# Reshaping a nanobody against a DUF3168 domain-containing protein

The nanobody covered a mostly helical surface of its target, a DUF3168 domain-containing protein from Hyphomicrobiales. There, leucines and alanines lay beside charged glutamate and arginine side chains. All complexes described here were modelled, and every binding outcome is a prediction drawn from them, not a measurement.

Target sequence: MSGTFAGLALQKAVYAALSSDALLVTLLGGSRIYDEVPRNAAAPYVHLGEMTASDWSTSTEEGAEIAFAHAVWTRDPGRSSGLAIAERLVELLHEADLPLDGHRLVNLRHTKTETSRAEKPAGRRTLVRFRAVTEPQT

Starting nanobody: EVQLQASGGGLVQPGGSLRLSCAASGITLSSYPLSWYRQAPGKQREVVATIISPDVFYYQDSVEGRFTISRDMAKNTVYLQMNSLKPEDTAVYFCNAAPRKNSAPQYWGQGTQVTVSS

Computed backbone of the complex, before any changes:
């Protein structure tokens, strides 16, 4: 029913968990975690991709299934920084117990990580995908 | 009580090698991301190398190829093998175990001084 509302609560909780992690912030060189990437954002950074929600209901409760991805952008050709950042994202979020405003997080799990080269400038994009299930909290 | 005991620092000539050790008690290191940080005089503490997970490592560009982070799970110890040392590697080195959960504390070892000079 309120997939967009659940998605907003989830995105806020994810942002709080990521931005408060000292190791992740250190690997990024600052609080470089964005829902809207600034025009001249300096690498490395994490782009919080859009959250796609669908209805997930049981016979007694409504719920939402939310798929989302985080894009880790790095300029260094070395693979270690992009993969290290991606792995920390997985560590922080996979099976995490995050507080959601007005919702309960039933589960959150990592589904896939994939790396590709950036085009013109040397660099890499590492896409880290997750799936969450939420329920309304009454 | 959690303790991280860092050791192995010292004075070494440029091009030399050192191996830092950090033994843990009160926690099992295999459950944590493990890092070595360093802080040179007048500079901010910076991450040097990290074991994020058994197969994923991070190295600062300036040390990649020269430093190797590793661990011995039987001894509950993390190491930093430092080769081809340069004067700019001079710093106090600290080991760190990062929290897996948001509410868990970070753990730091005391520093061990590494000095690279002729």
């Amino acid at each position: 029913m309120s997939g967009t509302f659940a998605g907003l609560a989830l995105q806020k909780a994810v942002y709080a968990a990521l931005s408060s992690d000292a190791l992740l912030v250190t690997l990024l060189g600052g609080s470089r975690i964005y829902d809207e990437v600034p025009r001249n954002a300096a690498a490395p950074y994490v782009h919080l991709g859009e959250m796609t929600a669908s209805d997930w209901s049981t016979s007694t409760e409504e719920g939402a299934e939310i798929a989302f991805a985080h894009a880790v952008w790095t300029r260094d050709p070395g693979r270690s920084s992009g993969l290290a950042i991606a792995e920390r994202l997985v560590e922080l979020l996979h099976e995490a117990d995050l507080p959601l405003d007005g919702h309960r997080l039933v589960n959150l799990r990592h589904t896939k990580t994939e790396t590709s080269r950036a085009e013109k400038p040397a660099g890499r994009r590492t896409l880290v995908r997750f799936r969450a299930v939420t329920e309304p909290q009454t | 009580e959690v303790q991280l005991q860092a050791s192995g620092g010292g004075l070494v000539q440029p091009g030399g090698s050192l191996r830092l050790s950090c033994a843990a008690s009160g926690i099992t290191l295999s459950s944590y991301p493990l890092s070595w940080y360093r802080q040179a005089p007048g500079k901010q503490r910076e991450v040097v190398a990290t074991i994020i997970s058994p197969d994923v490592f991070y190295y600062q560009d300036s040390v990649e190829g020269r430093f190797t982070i590793s661990r011995d799970m039987a001894k509950n110890t993390v190491y930093l093998q430092m080769n081809s040392l340069k004067p700019e590697d001079t710093a106090v080195y600290f080991c760190n175990a990062a929290p897996r959960k948001n509410s868990a504390p970070q753990y730091w070892g005391q520093g061990t001084q590494v000095t690279v000079s002729s």

Numbering is sequential along each chain and follows no antibody scheme. At the start, the binder's CDR2 loop lay against target residues including Leu27, Ala84 and Glu87, CDR3 reached target Leu23 and Arg88, and framework Val47 rested on target Thr26. Each trial was built on the running best and compared with it.

## CDR3 and the surface around target Leu23

Trial 1 made the CDR3 replacements R100K, K101G and N102T. Binder Arg100 had grazed target Glu91, Lys101 had no steady partner, and Asn102 had brushed target Ala17 and Leu92. Predicted binding was weaker, and the starting design was kept. The variant could not be placed reliably, and such faint original contacts did not explain the loss.

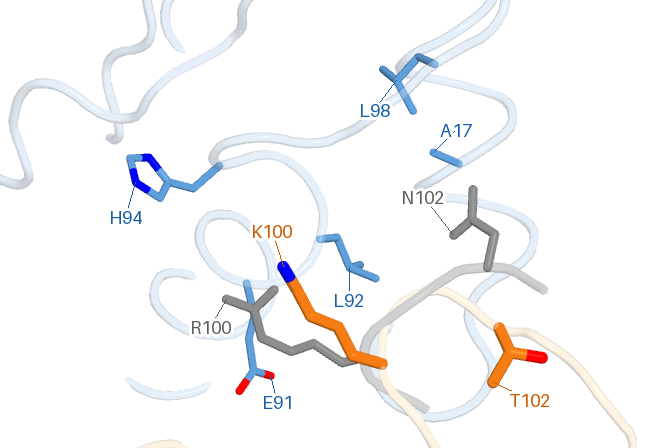
N102T and R100K are overlaid on the earlier pose near target Ala17, Glu91 and Leu92, with old side chains gray, new ones orange and target residues blue. Each close-up shows one of several predicted models, with close polar atoms joined by dashes; some don't hold up in repeat predictions, and the text doesn't count them.

Trial 2 combined P33R in CDR1 with V56R in CDR2. Binder Pro33 had lightly touched target Leu23, Arg88 and Glu91, while Val56 had rested against target Leu83 and Glu87. The pair was predicted to diminish binding and was dropped. No dependable pose emerged. Despite the nearby glutamates, long arginines may have fitted poorly where compact side chains had been.

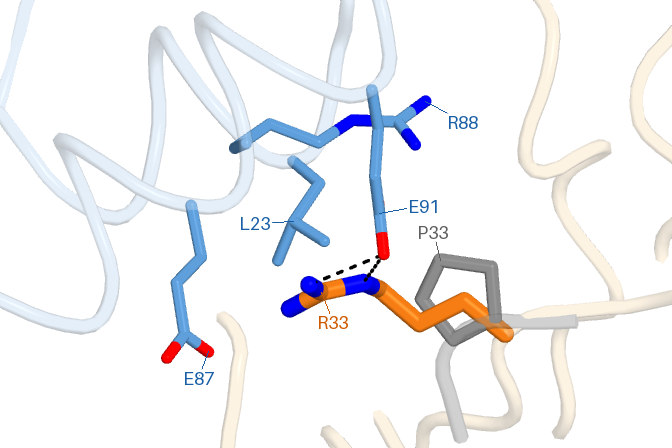
P33R is shown with target Leu23, Glu87, Arg88 and Glu91.

Trial 3 introduced A98S and Q106E in CDR3. Binder Ala98 had sat against target Leu23, and Gln106 had just reached target Ala22. These replacements were predicted to boost binding, giving a new running best. Ser98 and Glu106 kept the same partners, so their contacts did not explain the gain. Serine is nearly as small as alanine, which probably let it occupy the same space.

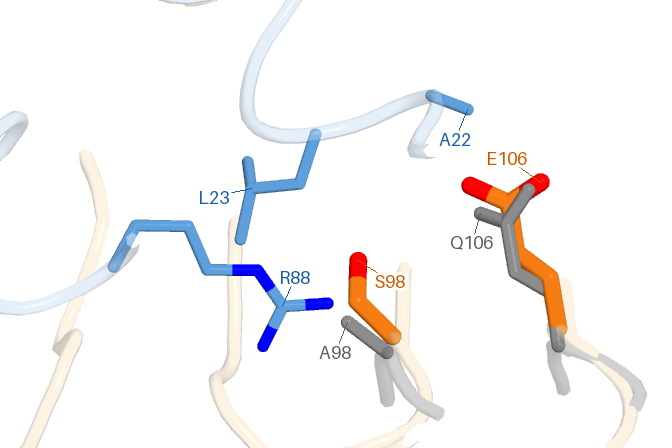
A98S and Q106E are shown with target Ala22, Leu23 and Arg88.

## CDR2 and the helix bearing target Ala84

Trial 4 paired S53V with Y58K. Binder Ser53 had lain against target Glu87 and hydrogen-bonded to it, while Tyr58 had covered target Leu27 and Ser81. Predicted binding was much weaker, and neither replacement was kept. The model found no reliable placement. Valine lacks serine's hydroxyl and lysine lacks tyrosine's broad ring, so either could have been responsible.

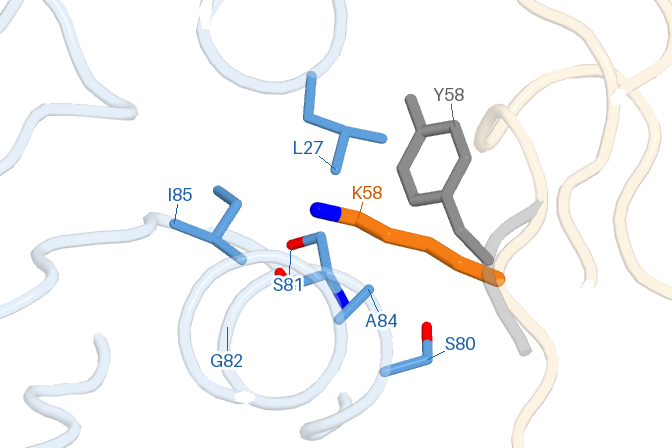
Y58K is overlaid on the earlier pose near target Leu27, Ser81 and Ala84.

Trial 5 made P33L, F57Y and Y58R. In the running best, binder Pro33 leaned on target Leu23, Phe57 skimmed target Ser80 and Ala84, and Tyr58 met target Leu27 and Ser81. The set was predicted to be very harmful and was discarded, its pose unresolved. A positive side chain had again displaced Tyr58, suggesting that the ring suited nonpolar Leu27 better, although neither trial isolated that change.

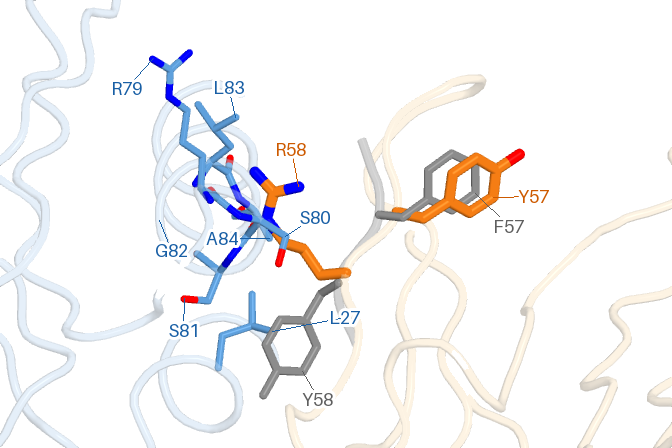
Y58R and F57Y are overlaid on the earlier pose near target Leu27, Ser80 and Ser81.

Trial 6 tested I52L and F57K. Binder Ile52 had pressed against target Ala84 and Glu87, whereas Phe57 had only brushed target Ser80 and Ala84. The pair was predicted to be harmless but brought no gain, so the running best stood. Leu52 kept isoleucine's partners and added target Arg88, Lys57 grazed target Ser80, and binder Ser53 lost its packing against Glu87. Leucine probably supplied similar nonpolar bulk, while position 57 seemed peripheral enough to accept a charge.

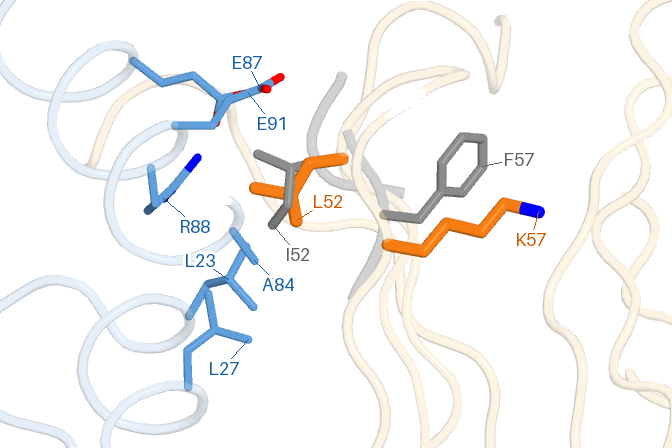
I52L and F57K are shown with target Ala84, Glu87 and Arg88.

## The charged patch at target Glu87, Arg88 and Glu91

Trial 7 combined V56R, F57N and R100D. Binder Val56 had packed against target Ala84 and Glu87, Phe57 had skimmed target Ser80 and Ala84, and Arg100 in this running best formed a salt bridge with target Glu91. The replacements were predicted to diminish binding greatly and were rejected. No trustworthy pose was available, but aspartate may have been repelled by Glu91, and arginine may again have crowded position 56.

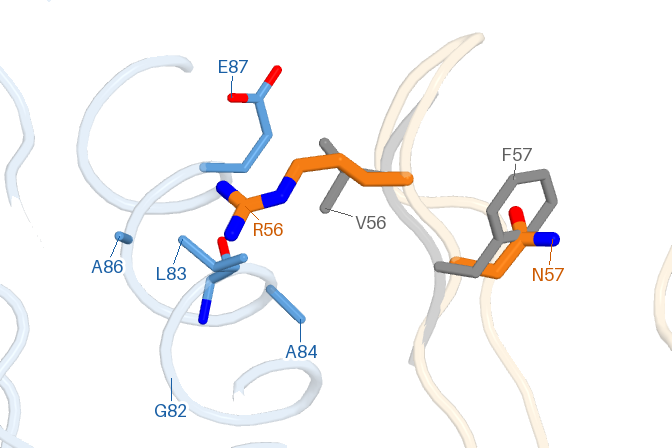
V56R and F57N are overlaid on the earlier pose near target Leu83, Ala84 and Glu87.

Trial 8 exchanged two prolines through P33V and P99H. Binder Pro33 had rested on target Leu23, and the backbone of Pro99 had hydrogen-bonded to target Arg88. Predicted binding was far weaker, so both prolines stayed. The variant had no convincing placement. Because proline restricts backbone motion, either residue may have held its loop in a shape suited to the target.

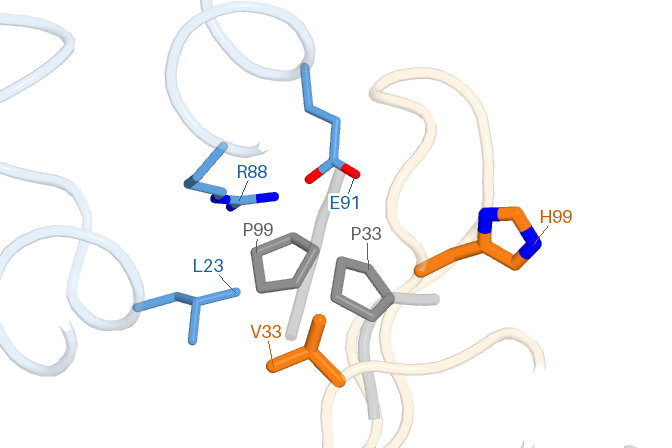
P33V and P99H are shown with target Leu23, Arg88 and Glu91.

Trial 9 placed I52R and S53R side by side. Binder Ile52 had contacted target Ala84 and Glu87, and Ser53 had hydrogen-bonded to that glutamate. The pair was predicted to be very harmful and was not carried forward. Its pose remained uncertain. Any attraction to Glu87 may have been outweighed by crowding or by repulsion from neighbouring target Arg88.

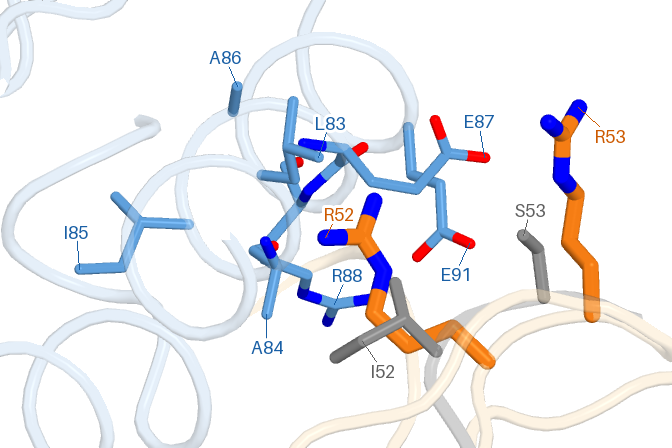
I52R and S53R are overlaid on the earlier pose near target Ala84, Glu87 and Arg88.

Trial 10 made V56I and R100L. Binder Val56 had sat against target Ala84 and Glu87, while Arg100 had paired with the opposite charge of target Glu91. Predicted binding was much weaker, leaving the running best in place. New contacts could not be assigned reliably. Losing the positive charge was a plausible cause, though even isoleucine's extra carbon might have been unwelcome at position 56.

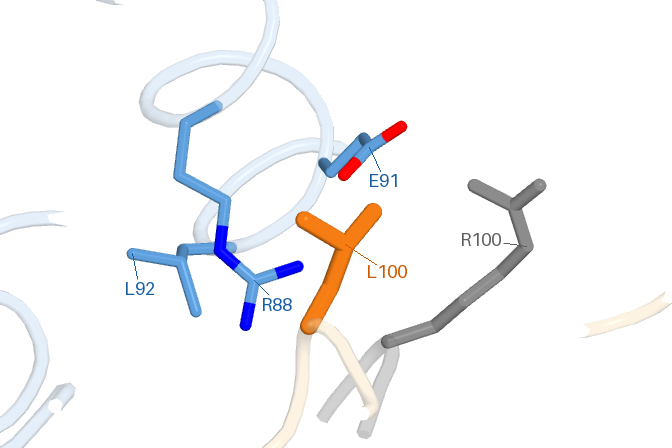
R100L is overlaid on the earlier pose near target Arg88, Glu91 and Leu92.

Trial 11 joined R100K with A104G in CDR3. Binder Arg100 had held the salt bridge to target Glu91, and Ala104 had made no lasting contact. The pair was predicted to be helpful and entered the running best. The salt bridge gave way to a hydrogen bond between the Lys100 backbone and target Arg88, while Gly104 still had no steady partner. Elsewhere, binder Asn102 settled against target Ala17, and Val56 lost its packing on target Ala84. Lysine preserved the charge and glycine may have let the loop adjust, but their contributions could not be separated.

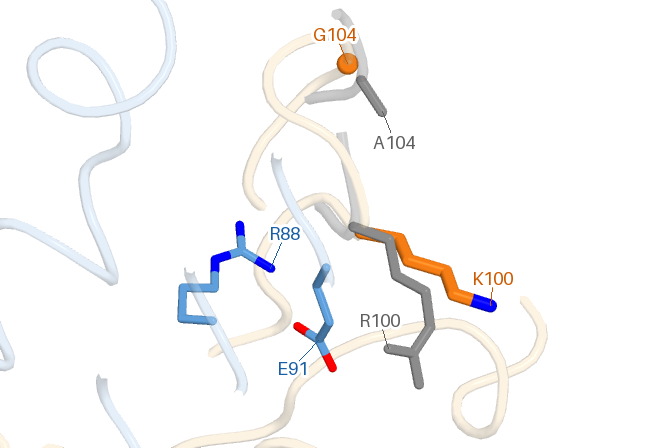
R100K and A104G are shown with target Arg88 and Glu91.

## The centre and rim of the interface

Trial 12 tested I52F and N102T. Binder Ile52 had lain against target Ala84 and Glu87. Asn102 had rested on target Ala17, hydrogen-bonding to its backbone and to target Ser20. The replacements were predicted to diminish binding and were dropped. Phe52 spread further, onto target Leu23, Arg88 and Glu91, while Thr102 touched target Ala17 and Leu92 without the hydrogen bonds. Binder Pro33 lost its packing on Leu23, and Ser53 lost both its bond and its packing with Glu87. The ring's wider reach apparently did not repay these losses.

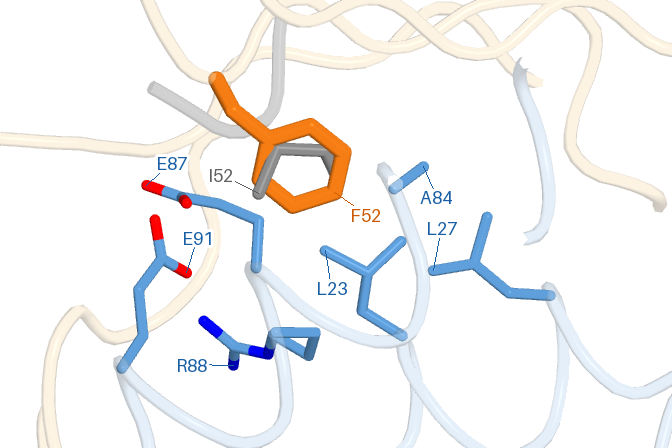
I52F is shown with target Leu23, Ala84, Glu87, Arg88 and Glu91.

Trial 13 combined P33A, I52V and K100I. Binder Pro33 had met target Leu23, Ile52 had met target Ala84 and Glu87, and the Lys100 backbone had bonded to target Arg88. Predicted binding was far weaker, and the set was discarded. No reliable pose was found. Smaller side chains at positions 33 and 52 may have left gaps, and position 100 had once more lost its positive charge.

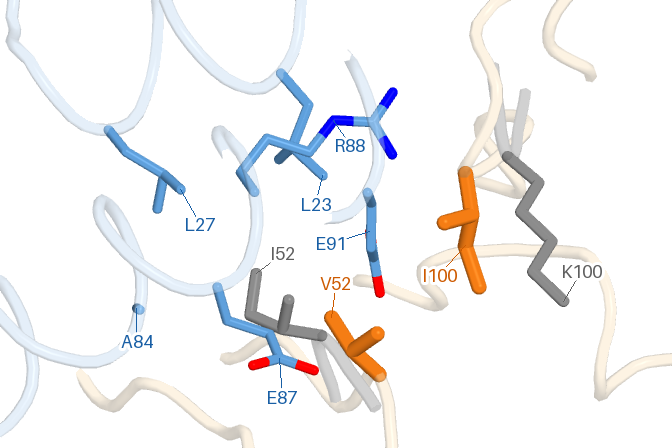
I52V and K100I are overlaid on the earlier pose near target Ala84, Glu87, Arg88 and Glu91.

Trial 14 made P54E and Y59F in CDR2 and K101G in CDR3. Binder Pro54 had no steady partner, Tyr59 had grazed target Ser80, and Lys101 had brushed target Glu91, Leu92 and His94. The set was predicted to boost binding, and the variant became the running best.

Glu54 remained without a steady contact, Phe59 still grazed Ser80, and Gly101 lightly touched target Asp21, Arg88, Glu91 and Leu92. Binder Val56 regained target Ala84, Asn102 traded its hold on target Ala17 for packing against Leu92, and Lys100 lost its backbone bond to Arg88. Glycine may have allowed CDR3 to settle differently, although no single replacement could be credited.

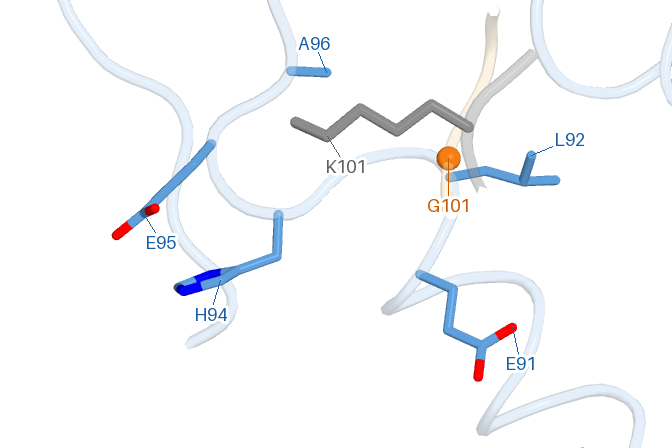
K101G is shown with target Glu91, Leu92 and His94.

Trial 15 paired T28D in CDR1 with I52F. Binder Thr28 had made no stable contact, and Ile52 had packed against target Ala84 and Glu87. Predicted binding was about the same, so the running best was retained. Asp28 found no steady partner, while Phe52 again added target Leu23, Arg88 and Glu91 as binder Ser53 lost its hold on Glu87. These changes may have cancelled out. That cast suspicion on N102T in trial 12, though the backgrounds differed.

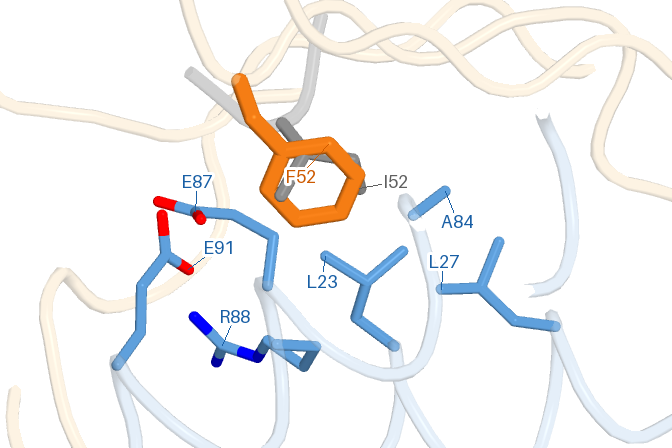
I52F is shown among target Leu23, Leu27, Ala84, Glu87 and Arg88.

Trial 16 introduced V56H and Y58M. Binder Val56 had nestled against target Leu83, Ala84 and Glu87, and Tyr58 against target Leu27 and Ser81. The pair was predicted to be very harmful and was rejected. The nanobody adopted a different pose: His56 lay against target His94 and His110, hydrogen-bonding to the latter, and Met58 met target Ala86, Glu87 and Val90. The move suggested that Val56, Tyr58 or both had helped anchor the original arrangement.

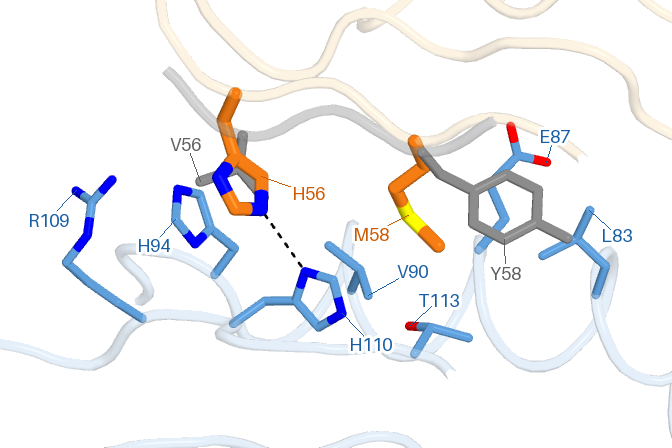
Y58M and V56H are shown near target Glu87, Val90, His94 and His110, with the old binder overlaid on the new pose.

## The whole interface

The best design overall came from trial 14 and carried P54E, Y59F, A98S, R100K, K101G, A104G and Q106E. Its predicted binding was much stronger than that of the starting nanobody, and its interface was modelled with moderate confidence.

Final nanobody: EVQLQASGGGLVQPGGSLRLSCAASGITLSSYPLSWYRQAPGKQREVVATIISEDVFYFQDSVEGRFTISRDMAKNTVYLQMNSLKPEDTAVYFCNASPKGNSGPEYWGQGTQVTVSS

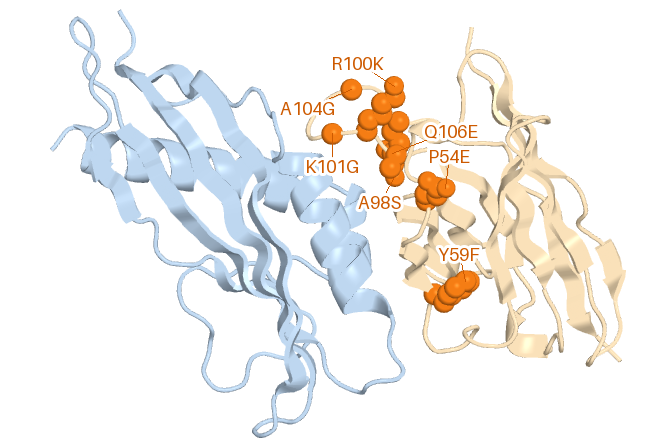
The final complex is shown with the target pale blue, the binder pale orange and the side chains that differ from the start as orange spheres.

The predictions favored preserving the binder's CDR2 core: a medium or large nonpolar side chain at position 52 over target Ala84 and Glu87, compact Val56 beside target Leu83, and aromatic Tyr58 over target Leu27 and Ser81. Small, polar Ser53 suited Glu87, although its hydrogen bond was not indispensable. Around this core, binder Pro33 and small Ser98 met target Leu23, the Pro99 backbone bonded to target Arg88, and Val47, which was never varied, rested on target Thr26.

In CDR3, the predictions favored a positive side chain at position 100 and asparagine at 102, which ended up against target Leu92 and hydrogen-bonded to its backbone. Every predicted gain included a small residue, serine or glycine, placed in this loop. Context mattered, since R100K and K101G both belonged to the weaker variant of trial 1 as well as to the final design.

Because replacements were always tested in groups, the warnings apply to combinations. The predictions disfavored sets that put arginine into the CDR2 core, replaced Val56 or Tyr58, removed Pro33 or Pro99, or took the positive charge from position 100.